# Editing an antibody against a nuclear transport factor 2 family protein

Let's begin with a tyrosine, one residue from the end of the target's chain, whose ring joins an isoleucine and nearby phenylalanines in a hydrophobic patch. The target is a nuclear transport factor 2 family protein from the Bacteroidota/Chlorobiota group, and our binder is an antibody Fv. Nothing here has been assayed: the structures and every effect on binding are computed predictions.

The target: MANPQWVLDLLKSVDDNDSDKFVSFLTDDCEFKFGNADAVKGNANVKAAVEGFFGSIKGLKHSNIETIISGDVVVTPGLVTYTRHNGTTLSVNFCNLFRMKGDKIQNYNIYIDISQLYA

The starting antibody: VH: QVQLKESGPGILQPSQTLSLTCSFSGFSFSFKFFVLSWIRQPSGKGLEWLAHIAGNDKKEYNPSLKSRLKISKDTSNNQVFLKITSVDTADTATYYCVQGKGNYWGQGTSVTVSS VL: DIVLTQSPGSLAVSLGQRATISCRASESVDEDIEMEIHWYQQKPGQPPKLLIYRNSLRKSGIPDRFSGSGSRTDFTLTINPVEADDVATYYCQQDFLFLWTFGAGTKLEIK

Predicted structure:
């Protein structure tokens, strides 16, 4: 089953470290949860948070994306490969769960284990 | 809105230690994945990276200056610090703190090492 | 240590013309990790402003008349057409192994 283009565009914006494009998919008052980190509220705060994260790594790449849609809930499991600044990599499974408000993401939940990323 | 503000002594004498503070706001400190960096620029000259510190306290220093540099942070007060020991006139510059991969820059603080 | 050599040191260009700024790295990087060049604009009395990252990606809000290209050791910032607001000094920067180095800068003026 093909992934919706907007899901692919969203994840590409993250891969490109394009924070402005990334937050354009979110509502103004969105809530963003990355793993077990405290939630970040608001589009501008989310932008600052992801920019900080992009600075902590050399890069990342999403692959093996699937999309499951049920009403206003969108679930995207996949694989993400992080490249550390020293050139080594970490590949982990992730799952995003989005709660939509219209055509934008109101709640952005990322289920992921990055405990080894900064080890 | 992310904001960075540098502070320092303005003027100091050779052999002293330069102590710089970067105070930051406008991003949630509960999201602890960040990198802050120090860069300096002598008047009319180019940019020189000095150090960076990550949220997990991993540090990197400019190899040519490493023996004189110490970077640290105080996350509870949203501050990052840089010390440069044994300064001389070559350390005269505007000092910037920078967040991310060059995404946000402070306005800089001018430091003069007078003979 | 990767040294970045920018050329020319200064450049005077007529309004509406093309400006080309070169950045050459002293050595190539590992075959598995591509060198990434970032370009900054700095106007007098202001901190640098990021224009282009990862060789060719334009920051949001930067006009498409700014473009970056190149690979391995040779990289280029192109401004086409040049406008009066582009009077500034331009720096390239690399971040291989998170050890940042900058070029010496290229001053762009309108002739």

HC and LC mark the heavy and light chains, each numbered sequentially. At the outset, HC F33 lies against our tyrosine, target Y118. CDR-H3 meets the target helix around E51, while the light chain reaches target D16 and H85. Each trial edits the best design so far, which we call the reference.

## Trial 1: LC L57F

We evaluate LC L57F, and the result is a looser predicted binder than the reference. This CDR-L2 leucine rests on target D16, and phenylalanine does the same. Elsewhere, HC F31 loses touch with target F34. A ring may simply have little to offer an aspartate. We keep leucine.

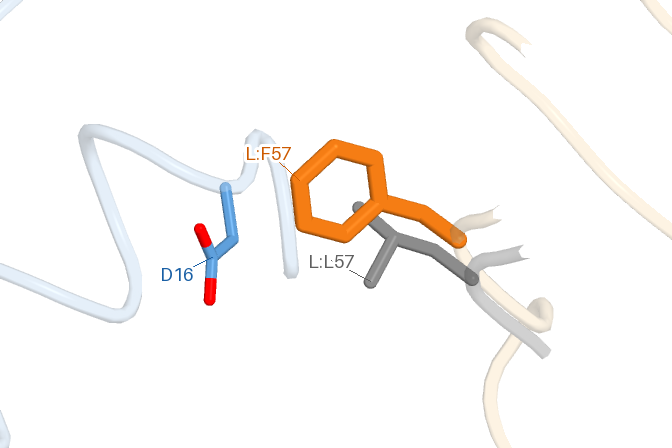
LC L57F beside target D16, with the old side chain gray, the new one orange and target residues blue. These views use one predicted model apiece and draw its polar contacts as dashes; the description keeps to bonds found in a majority of the models.

## Trial 2: HC F33L + LC Y53S + LC L57Y

Introducing these edits sharply lowers predicted binding. In CDR-H1, HC F33 spans target F34, F53, I114 and Y118. Leucine keeps the phenylalanines and a backbone hydrogen bond to F53, but no longer reaches I114 or Y118. LC S53 drops the framework tyrosine's hydrogen bond to the target D16 backbone, while LC Y57 still rests on D16. Either shortened side chain could be costly, and we retain none of the edits.

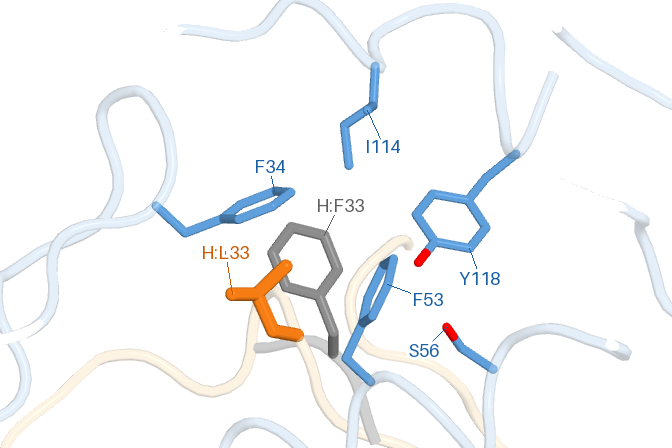
HC F33L with target F34, F53, I114 and Y118.

## Trial 3: LC F98G

For LC F98G, predicted binding is much lower. This CDR-L3 ring lies against target H85, which glycine only grazes. With a single edit, attribution is clean: the phenylalanine matters, probably through its packing, although glycine may also loosen the loop. The reference stands.

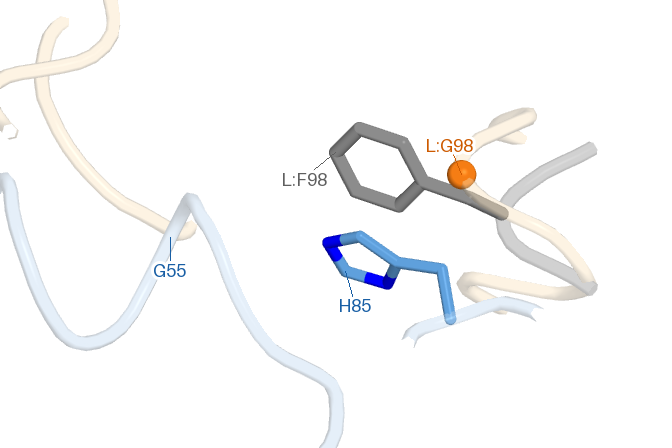
LC F98G with target G55 and H85.

## Trial 4: HC F31Y + HC N56D + HC G100Y

Predicted binding under these edits is roughly preserved. HC Y31 gives up the phenylalanine's contacts with target F32, F34, A37, V40 and A49, and HC D56, in CDR-H2, leaves target Y118. In exchange, HC Y100 in CDR-H3 reaches target G55 and H85, and HC F29 finds target A49. Gains may offset losses, and the reference is unchanged.

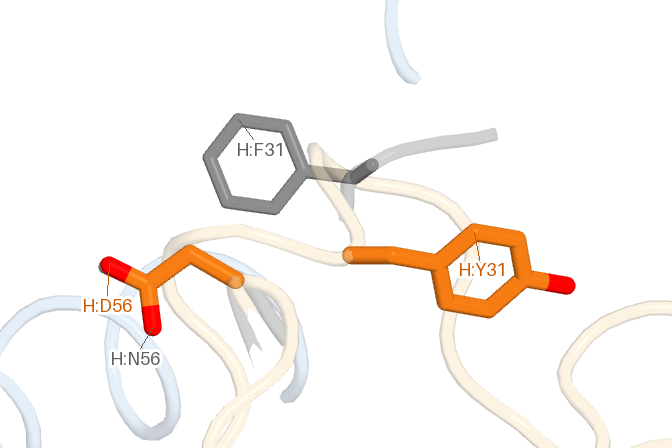
HC F31Y + HC N56D, with the old binder laid onto the new pose and no target residue near enough to draw.

## Trial 5: HC G100A

Next comes HC G100A, and its predicted effect on binding is favorable. Glycine only brushes target E51 and G55, whereas alanine settles against E51. The methyl group plausibly fills a small gap and steadies CDR-H3, even as HC F31 loses target F32, F34 and A37. This becomes our reference.

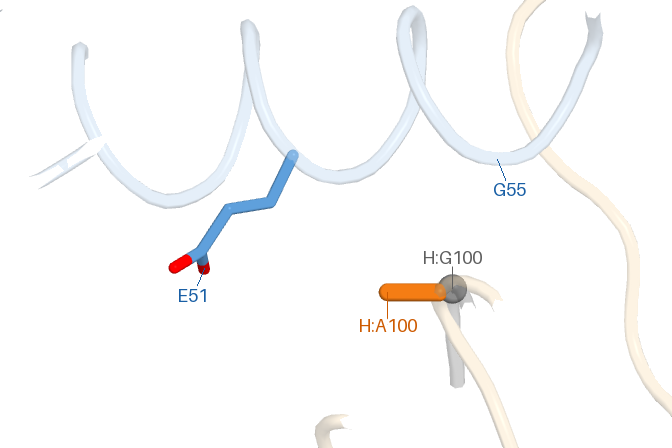
HC G100A with target E51 and G55.

## Trial 6: HC A100G + LC I33R

For this pair, the computed call is far worse. Restoring glycine removes the packing on target E51, which presumably undoes the previous gain. In CDR-L1, LC I33 skims target K58 and G87; arginine skims only K58, bringing like charges together. That could add to the cost, despite a new hydrogen bond from HC K101 to target N17. We keep the reference.

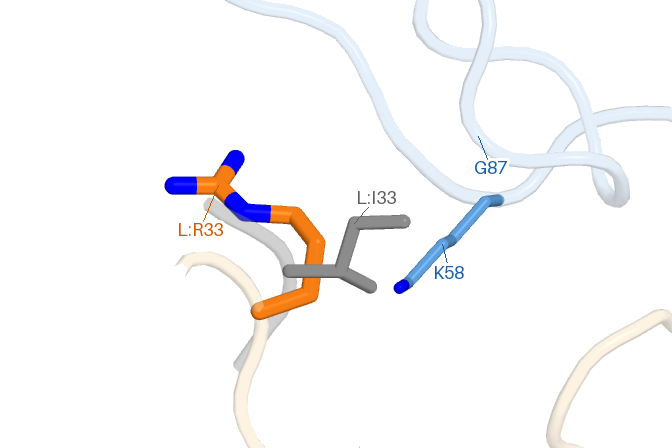
LC I33R with target K58 and G87.

## Trial 7: HC F31W + HC N103T + LC M35L

We evaluate these together and get a tighter predicted binder. Neither HC position 31 nor LC position 35, in CDR-L1, holds the target steadily before or after, and HC T103 in CDR-H3 only grazes target E51. Elsewhere, HC K32 meets target Y118 and LC S60 hydrogen bonds to target D20, while HC F33 loses its backbone bond. The edited residues' contacts do not explain the gain, but all three edits go forward.

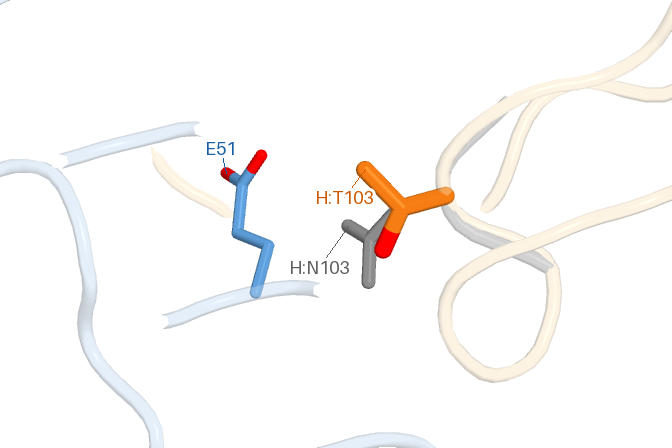
HC N103T beside target E51.

## Trial 8: HC A100I + LC L97D

Introducing this pair greatly lowers predicted binding. HC I100 trades target E51 for G55, and HC K101 loses its hydrogen bond to the target F54 backbone, so a branched side chain may fit poorly here. In CDR-L3, LC D97 keeps leucine's contact with target N86 and adds a backbone bond to H85, but places a charge where it may be costly to desolvate. We cannot separate the effects, and keep neither edit.

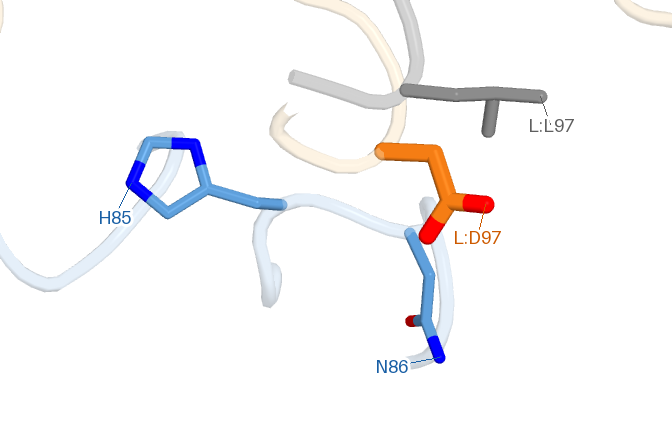
LC L97D with target H85 and N86.

## Trial 9: HC K32I + LC L57I

For these two isoleucines, predicted binding is far lower. HC I32, in CDR-H1, still lies on target Y118, and LC I57 still lies on target D16. The light chain even gains hydrogen bonds to the target backbone at D16 and N17. Contacts do not account for this loss; branching close to the backbone might strain either loop. The reference holds.

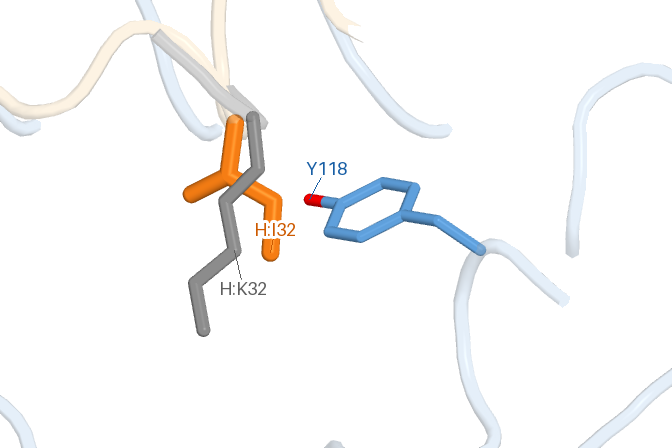
HC K32I beside target Y118.

## Trial 10: HC F33G + HC V35S + LC L97M

Predicted binding under these edits is badly impaired. Without its ring, HC position 33 all but leaves the hydrophobic patch, and neighboring HC S35 only brushes target S56, where valine packed. LC M97 keeps target N86 and adds a backbone bond to H85. Lost nonpolar packing is the likeliest explanation, and nothing carries forward.

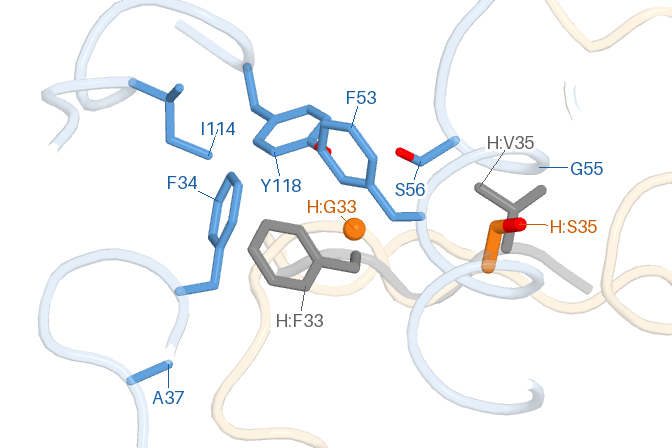
HC F33G + HC V35S with target F34, F53, S56, I114 and Y118.

## Trial 11: HC F34Y

Now HC F34Y, whose predicted effect is about neutral. This CDR-H1 phenylalanine has no steady target contact. Tyrosine lies against target A49 and G52 and hydrogen bonds to the A49 backbone, while HC K32 loses target Y118. A new hydrogen bond, then, need not bring a net gain. The reference stays.

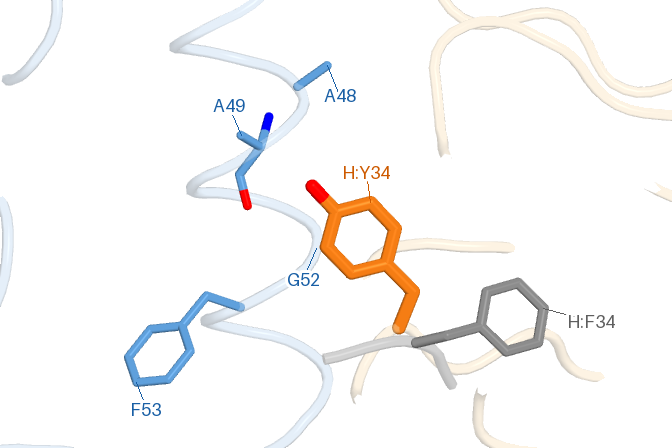
HC F34Y with target A49 and G52.

## Trial 12: HC K32S + HC F33W + LC F98L

Here the computed call is far worse. HC W33 covers the same patch as phenylalanine and adds target S56, but HC S32 nearly lets go of target Y118. LC L98 still touches target H85, now without a ring. The pose shifts, and HC V35 loses target S56. Tryptophan may be too bulky, though either partner edit could be responsible. We keep the reference.

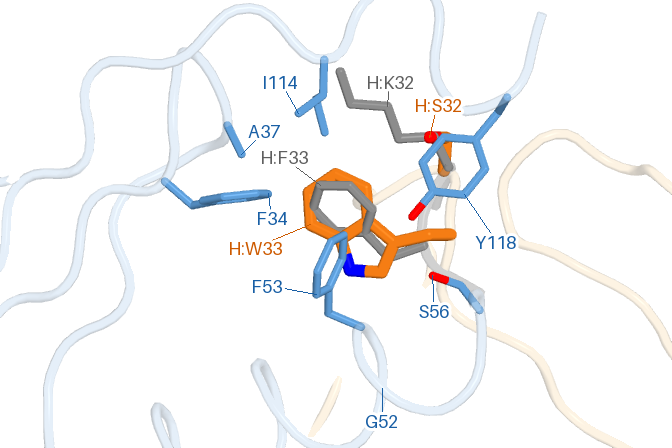
HC F33W + HC K32S with target F34, F53, S56, I114 and Y118.

## Trial 13: HC F29R + HC F34Y

We evaluate this pair, and the predicted binder is tighter than the reference. HC F29 packs on target F34, V40 and A49, whereas arginine makes no steady contact. HC W31 now takes up target F34 and A37, HC S30 hydrogen bonds to target D38, and HC Y34 rests on target G52. Since HC F34Y alone was neutral, the arginine appears necessary for this gain, perhaps by freeing room for the tryptophan. Both edits go forward.

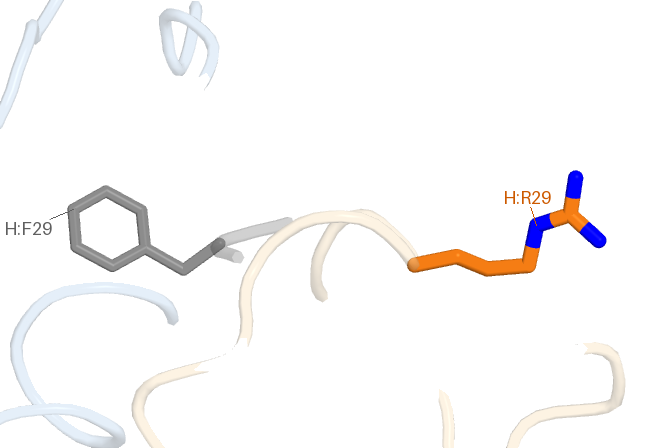
HC F29R, with the old binder laid onto the new pose and no target residue near enough to draw.

## Trial 14: HC R29F + HC W31F + LC L35M

Introducing these reversions lowers predicted binding. HC W31 lies across target F34, A37, V40 and A49 and hydrogen bonds to the A49 backbone. Neither restored phenylalanine holds the target steadily, and HC S30 loses target D38. LC position 35 has no steady contact either way. This fits a CDR-H1 arrangement that depends on arginine and tryptophan together, without proving it. The reference stands.

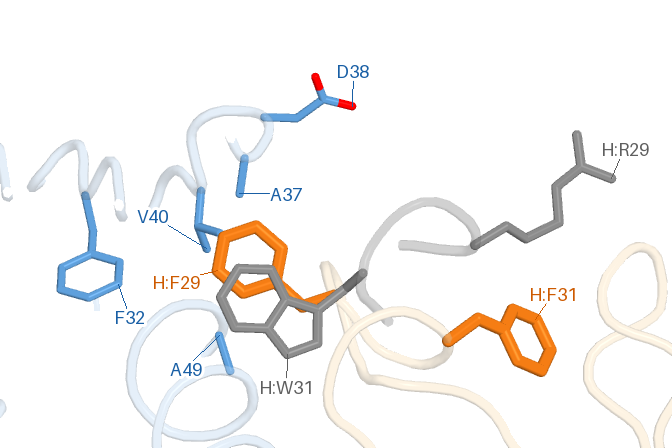
HC W31F + HC R29F, with the old binder laid onto the new pose, near target A37, D38, V40 and A49.

## What this target wants

The best design comes from trial 13 and carries HC F29R + HC F31W + HC F34Y + HC G100A + HC N103T + LC M35L. Its predicted binding is far better than the start's, and its interface is modelled with confidence.

Its sequence: VH: QVQLKESGPGILQPSQTLSLTCSFSGFSRSWKFYVLSWIRQPSGKGLEWLAHIAGNDKKEYNPSLKSRLKISKDTSNNQVFLKITSVDTADTATYYCVQAKGTYWGQGTSVTVSS VL: DIVLTQSPGSLAVSLGQRATISCRASESVDEDIELEIHWYQQKPGQPPKLLIYRNSLRKSGIPDRFSGSGSRTDFTLTINPVEADDVATYYCQQDFLFLWTFGAGTKLEIK

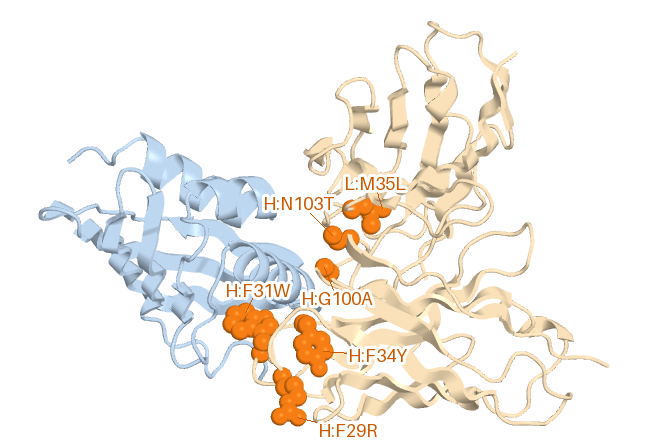
The final complex, with the target pale blue, the binder pale orange and side chains that differ from the start as orange spheres.

The predictions favor aromatic anchors: LC F98 on target H85, HC F33 in the patch around target F53 and Y118, and HC W31 across target A37, V40 and A49, accompanied by arginine at HC position 29. Against target E51 they favor a small alanine at HC position 100, and against target D16, leucine at LC position 57. Polar support comes from HC K101 and LC Y53 bonding to the target backbone and HC Y104 bonding to target E51, although no trial isolates those contributions.

They argue most directly against glycine at LC position 98 and phenylalanine at LC position 57. Resizing HC F33 or replacing HC K32 or LC L97 also looks risky, though that evidence comes only from combined edits.